Student: Which surface of the target, a Crp/Fnr family transcriptional regulator from Lactobacillaceae, does this 84-residue minibinder cover?

The target sequence is MEFQRKGQIMQQFYPVLLKSTLFRQITAVNLAPLLAAAQPILKTFTANTRIWQAGEQAASFGLVGAGTVQILKEDAQGNRTIVATVAEAGIFGEAYAYASTGPLPVSVDASTDTTVLFFEPQRLLNLAHLPQGEQLLSNLLQILARKSLLLNQKVEILSQRKIADKVLTFLQLEAKRQARQPMFLPYNRQEMADFLGVERSALSAALSSMKKAGLIDYRKNEFTLF

The starting binder is GKIYTSDDHKRIFREAMAVGAEFRGAVFNFDESVDPEKLDSNGRSFEAVALTFLKALESTDPVEKNRYAAEADRRLIALKRAMQ

Predicted structure:
Amino acid sequence: MEFQRKGQIMQQFYPVLLKSTLFRQITAVNLAPLLAAAQPILKTFTANTRIWQAGEQAASFGLVGAGTVQILKEDAQGNRTIVATVAEAGIFGEAYAYASTGPLPVSVDASTDTTVLFFEPQRLLNLAHLPQGEQLLSNLLQILARKSLLLNQKVEILSQRKIADKVLTFLQLEAKRQARQPMFLPYNRQEMADFLGVERSALSAALSSMKKAGLIDYRKNEFTLF
Amino acid sequence: GKIYTSDDHKRIFREAMAVGAEFRGAVFNFDESVDPEKLDSNGRSFEAVALTFLKALESTDPVEKNRYAAEADRRLIALKRAMQ
Repeated sequence: MEFQRKGQIMQQFYPVLLKSTLFRQITAVNLAPLLAAAQPILKTFTANTRIWQAGEQAASFGLVGAGTVQILKEDAQGNRTIVATVAEAGIFGEAYAYASTGPLPVSVDASTDTTVLFFEPQRLLNLAHLPQGEQLLSNLLQILARKSLLLNQKVEILSQRKIADKVLTFLQLEAKRQARQPMFLPYNRQEMADFLGVERSALSAALSSMKKAGLIDYRKNEFTLF
Repeated sequence: GKIYTSDDHKRIFREAMAVGAEFRGAVFNFDESVDPEKLDSNGRSFEAVALTFLKALESTDPVEKNRYAAEADRRLIALKRAMQ
């Protein structure tokens, strides 16, 4: 009775699980046995509730079933910076759940009313013998690798001192990613400025100057790097 | 060569996740002393470990499966050295 009722409650999250990168290429048929073995713990949080406190040891990682969480870093003065936002189907805490790296360097808050499925690292390791269990482990490793690579690219852009060099570095990375010229950027100028950590007016002036210098060409969302 | 068992696959996964956590920590605490090209190279190397490990898991031929597991382990060892 309780086992079947718990399984029925978990079934409402099957759509979000199946669209997540964690369960990429995992079939609906194989999902139920994997979840039964993983035994994720479902928890709900009201908006603005602390889920994890910096300084704690991570014992699990979470998948957002509904709502949104924010990853926060606090400096020595107590100022809080939002490091990342994790929306529905995204995961958080995976980098620390398998590592003996000591206490968490960040806190995690529910920014809205949020439901999270918490997975224990030890249980996931034992799933490898089940159909698609090894696919699940590989998906998790690839998520960590992709998150780490994207963060490294942002660090490279932000390490440039001049706005023109930030723009050039950004365009070079995007051109490589898209593997075409002209590249198409689905961002307005404000979004691009926010990503580069510059004011919109400074971005516009830098783009204009770079075009005059023959370094780039652009029209609306199309950019060419010479 | 070494024959890679299920326990070796669990070890490789566990160590790869730990290396990924260390790499992410280095990126998160970035300062002027960090070489961006080395950091980018380490990130691509970490992704290569993950992709090679996936090939090992997906292989049905035992010889091929063992070859990919060995390659993933070798890449992981090299990455750990590069991050020291």

Tutor: It covers a mostly helical surface, where target Y98, L141 and L144 offer hydrophobic packing and S148 and N152 add polar groups. All structures and binding effects here are computed predictions, not measurements.

Student: Binder F23 rests against target S148 and N152. Does F23N leave the target bound more firmly?

Tutor: No, less firmly, by prediction. The mutant has no reliable pose, so contacts cannot explain why.

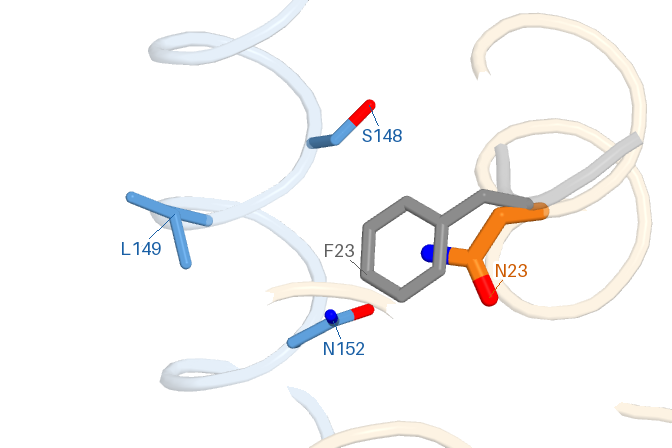
F23N near target S148, L149 and N152, with the old side chain gray, the new one orange and target residues blue. Throughout, dashed lines are the polar contacts of just the one model drawn; some don't hold up in repeat predictions, and the text doesn't count them.

Student: Is F23K, replacing that same ring, an improvement?

Tutor: No, a large predicted regression. Its placement is also uncertain, though a charge may be costly where the ring sat.

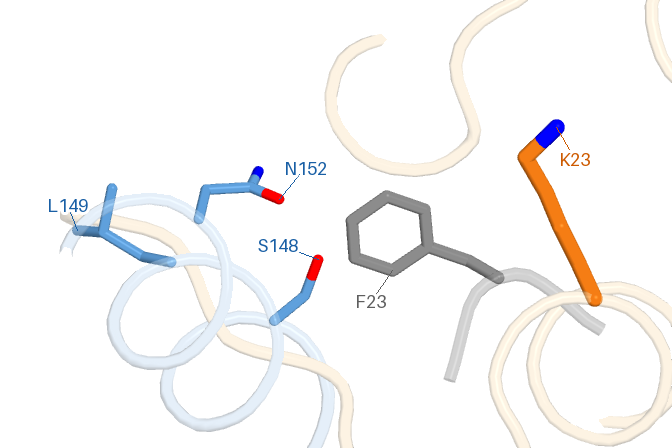
F23K near target S148, L149 and N152.

Student: Binder R14 grazes target L125. Does R14M favor or disfavor binding?

Tutor: Neither, in the model. Methionine packs against target Y98 and L125, while binder D40 loses its hydrogen bonds to target N152, perhaps offsetting the gain.

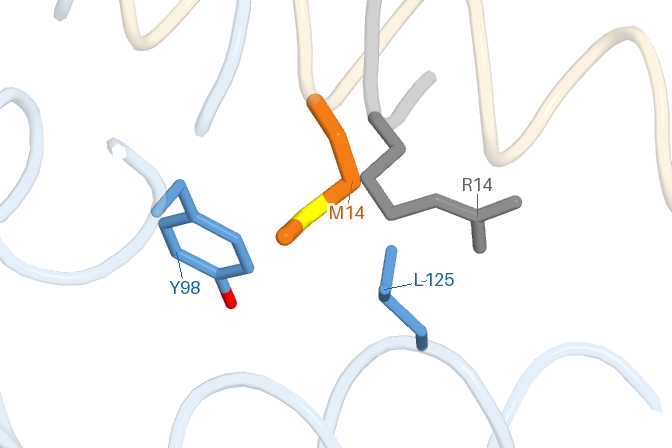
R14M beside target Y98 and L125.

Student: Binder E47 lightly brushes target A145 and L149. Is E47D worse than the running best?

Tutor: Yes, it is predicted to be worse, with no dependable pose. Aspartate is shorter and less suited to helices, which may unsettle the binder's second helix.

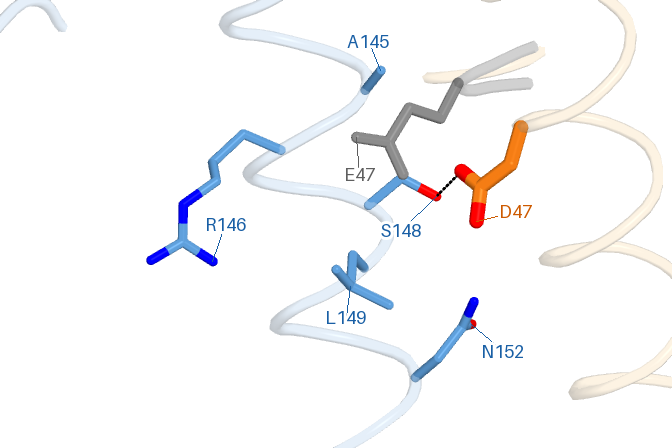
E47D near target A145, S148 and L149.

Student: Binder D40 hydrogen-bonds to target N152. I'm curious whether D40R gives a firmer hold.

Tutor: Yes, a firmer one is predicted, and it replaces the start as the running best. Arginine gives up those bonds and lies against target V155, while binder F30 and P36 gain contact with target L158 and S159. Its length may help engage this stretch of helix.

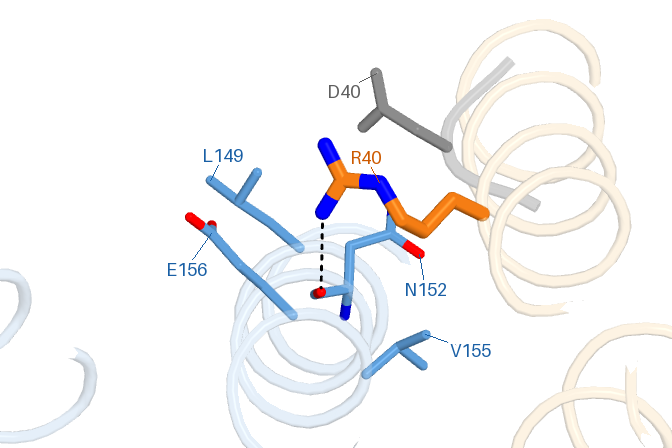
D40R among target N152, V155 and E156.

Student: Binder F23 now touches target S148. Does F23M improve binding?

Tutor: No, the model shows a regression. Methionine meets target L151 instead. Together with the asparagine and lysine results, this suggests that the ring's rigid bulk matters.

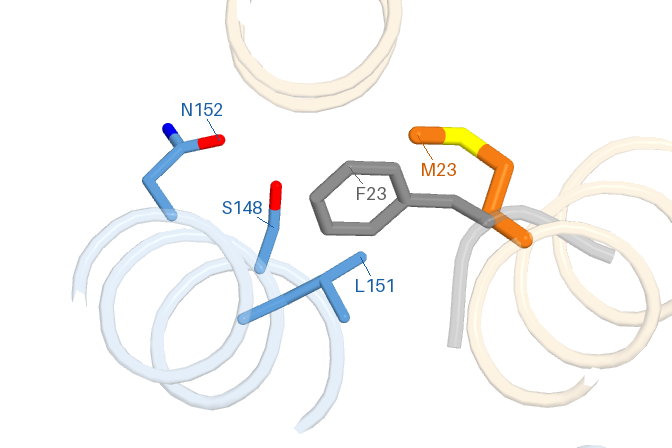
F23M near target S148, L151 and N152.

Student: Binder F46 sits against target L144, A145 and S148. How does F46L affect binding?

Tutor: It strongly favors predicted binding and joins D40R in the running best. Leucine keeps target L144 and S148, while binder M17 gains target A95 and binder R40 engages target N152. A smaller side chain may let the helices settle more comfortably.

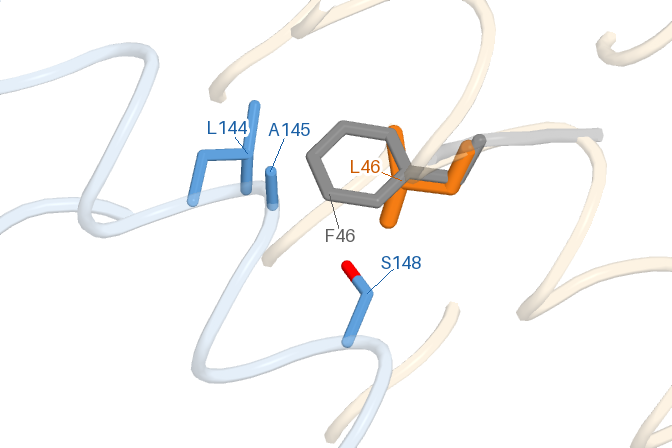
F46L beside target L144, A145 and S148.

Student: Binder R14 now hydrogen-bonds to target Q122 and contacts L125. Is R14N worse?

Tutor: No, it is computed to be equivalent. Asparagine only skims the target, so those contacts appear dispensable.

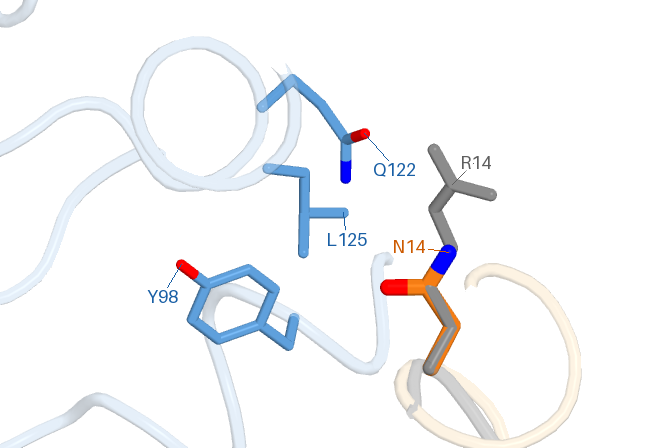
R14N near target Y98, Q122 and L125.

Student: Binder F13 nestles among target Y98, L125, L137, L140 and L141. Does F13G bind more firmly?

Tutor: No, far less firmly, by prediction. Glycine makes no stable contact, probably leaving this hydrophobic pocket empty and loosening the binder's first helix.

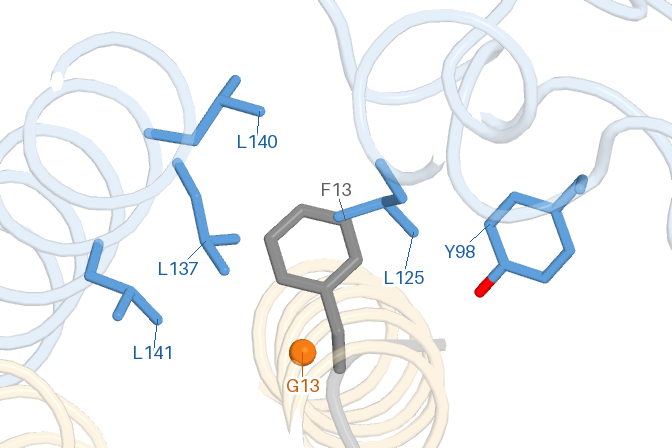
F13G among target Y98, L125, L137, L140 and L141.

Student: Binder L51 leans on target A145. Does L51Y represent an improvement?

Tutor: No, modelled binding is neither better nor worse. Tyrosine touches the same alanine, and its ring apparently finds nothing more to grip.

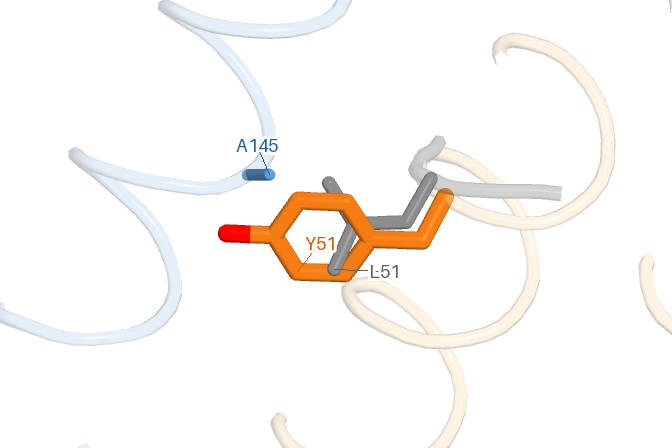
L51Y beside target A145.

Student: Binder R24 forms a salt bridge with target E94, touches L151 and lies near the like-charged K147. Does R24L favor binding or disfavor it?

Tutor: It is expected to do neither. Leucine contacts target Y96 and L151, and the nearby binder backbone hydrogen-bonds to Y96. These gains and the relief of repulsion may balance the lost bridge.

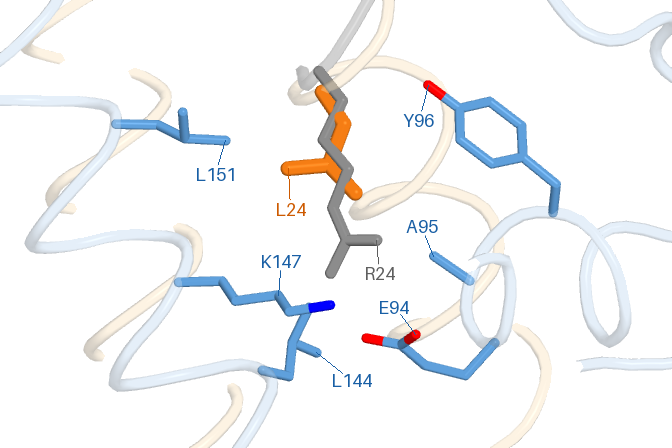
R24L near target E94, Y96, K147 and L151.

Student: Binder G43 scarcely reaches target S148 and N152. Is G43I worse than the running best?

Tutor: No, it is predicted to be better, and is carried forward with D40R/F46L. Isoleucine packs against target S148, L151 and N152, and binder R40 gains a salt bridge to target E156. The side chain probably fills a gap between the helices.

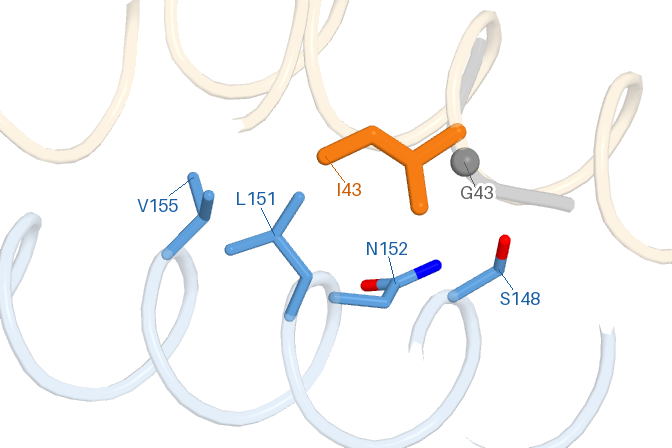
G43I among target S148, L151, N152 and V155.

Student: With binder I43 against target S148, L151 and N152, does I43M tighten the hold?

Tutor: No, the predicted hold is weaker. Methionine trades target S148 for V155, and its long, flexible chain may fit less snugly than branched isoleucine.

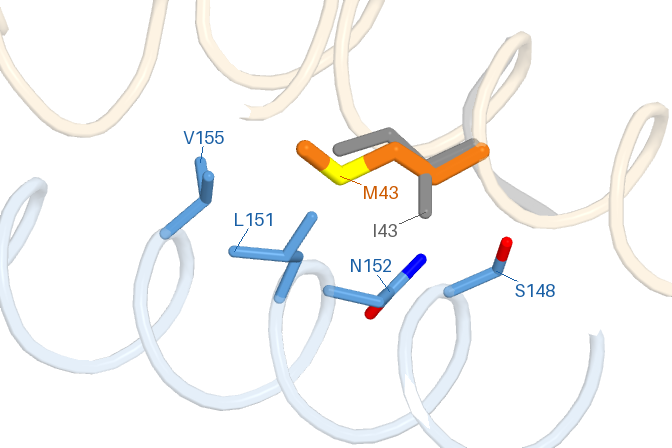
I43M among target S148, L151, N152 and V155.

Student: Binder L39 contacts target V155. Is L39Y an improvement?

Tutor: No, a large computed regression. Tyrosine hardly meets that valine, and binder F28 loses its backbone hydrogen bond to target K73. The ring may be too bulky to take leucine's place.

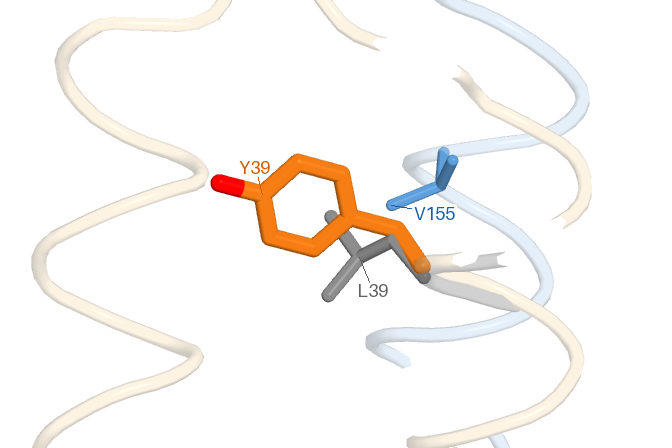
L39Y beside target V155.

Student: Comment on I43Q, which replaces the isoleucine lying against target S148, L151 and N152.

Tutor: It strongly disfavors predicted binding. Glutamine keeps target L151 and N152 but loses S148, and binder R40 loses its bridge to target E156. It is flexible like methionine, and its polarity probably adds a cost on burial.

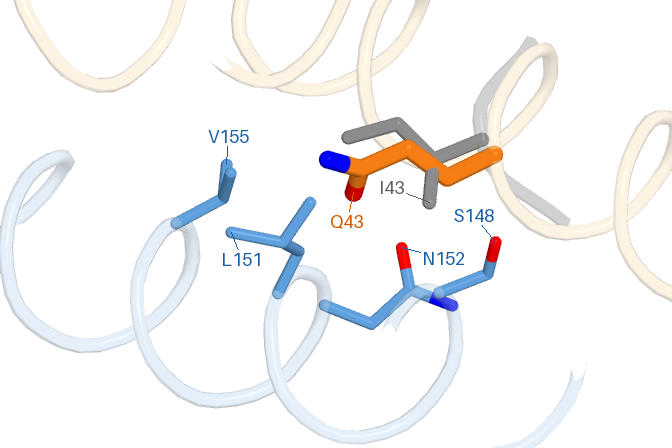
I43Q among target S148, L151, N152 and V155.

Student: Is L51R, at the binder leucine touching target A145, worse than the running best?

Tutor: No, it is equivalent in the model. Arginine keeps that contact, as tyrosine does, suggesting a tolerant, partly exposed position.

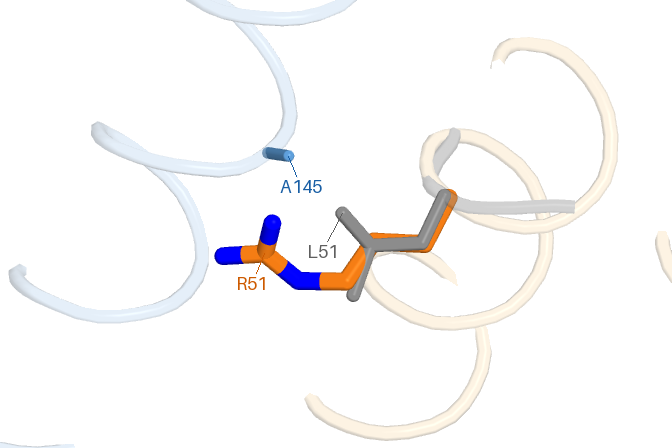
L51R beside target A145.

Student: R14E reverses the binder's charge next to target Q122 and L125. Is the target bound more firmly?

Tutor: No, about as firmly, by prediction. Glutamate retains both the hydrogen bond and the packing, so charge seems unimportant here.

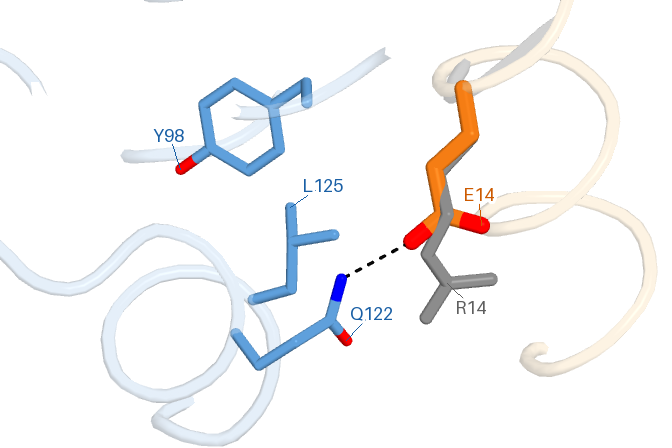
R14E near target Y98, Q122 and L125.

Student: Which design is best overall?

Tutor: D40R/G43I/F46L, which is predicted to bind far better than the start. Its sequence is GKIYTSDDHKRIFREAMAVGAEFRGAVFNFDESVDPEKLRSNIRSLEAVALTFLKALESTDPVEKNRYAAEADRRLIALKRAMQ

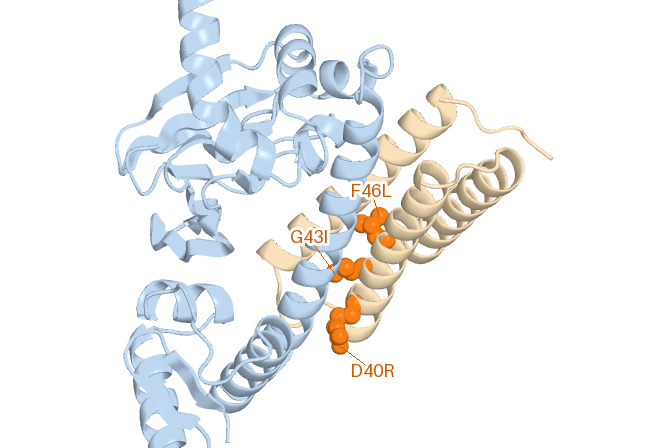
The final complex, with the target pale blue, the binder pale orange and the D40R/G43I/F46L side chains as orange spheres.

Student: What does this target want from a binder?

Tutor: The predictions favor closely fitted hydrophobic side chains on two binder helices. On the first, they favor phenylalanine at 13, filling the pocket around target Y98 and L141, and at 23, although that ring has no clear target contact in the final design and may act indirectly. Binder M17 and F28 also pack against the target, but no mutant tests them.

On the second helix, they favor leucine at 39 against target V155, arginine at 40 beside target N152 and E156, isoleucine at 43 against target S148 and L151, and leucine over phenylalanine at 46 against target L144.

Binder positions 14 and 51 accept varied chemistry, and leucine serves as well as arginine at 24. The predictions argue against removing the rings at 13 or 23, placing tyrosine at 39, using glycine or a flexible or polar side chain at 43, and shortening E47 to aspartate.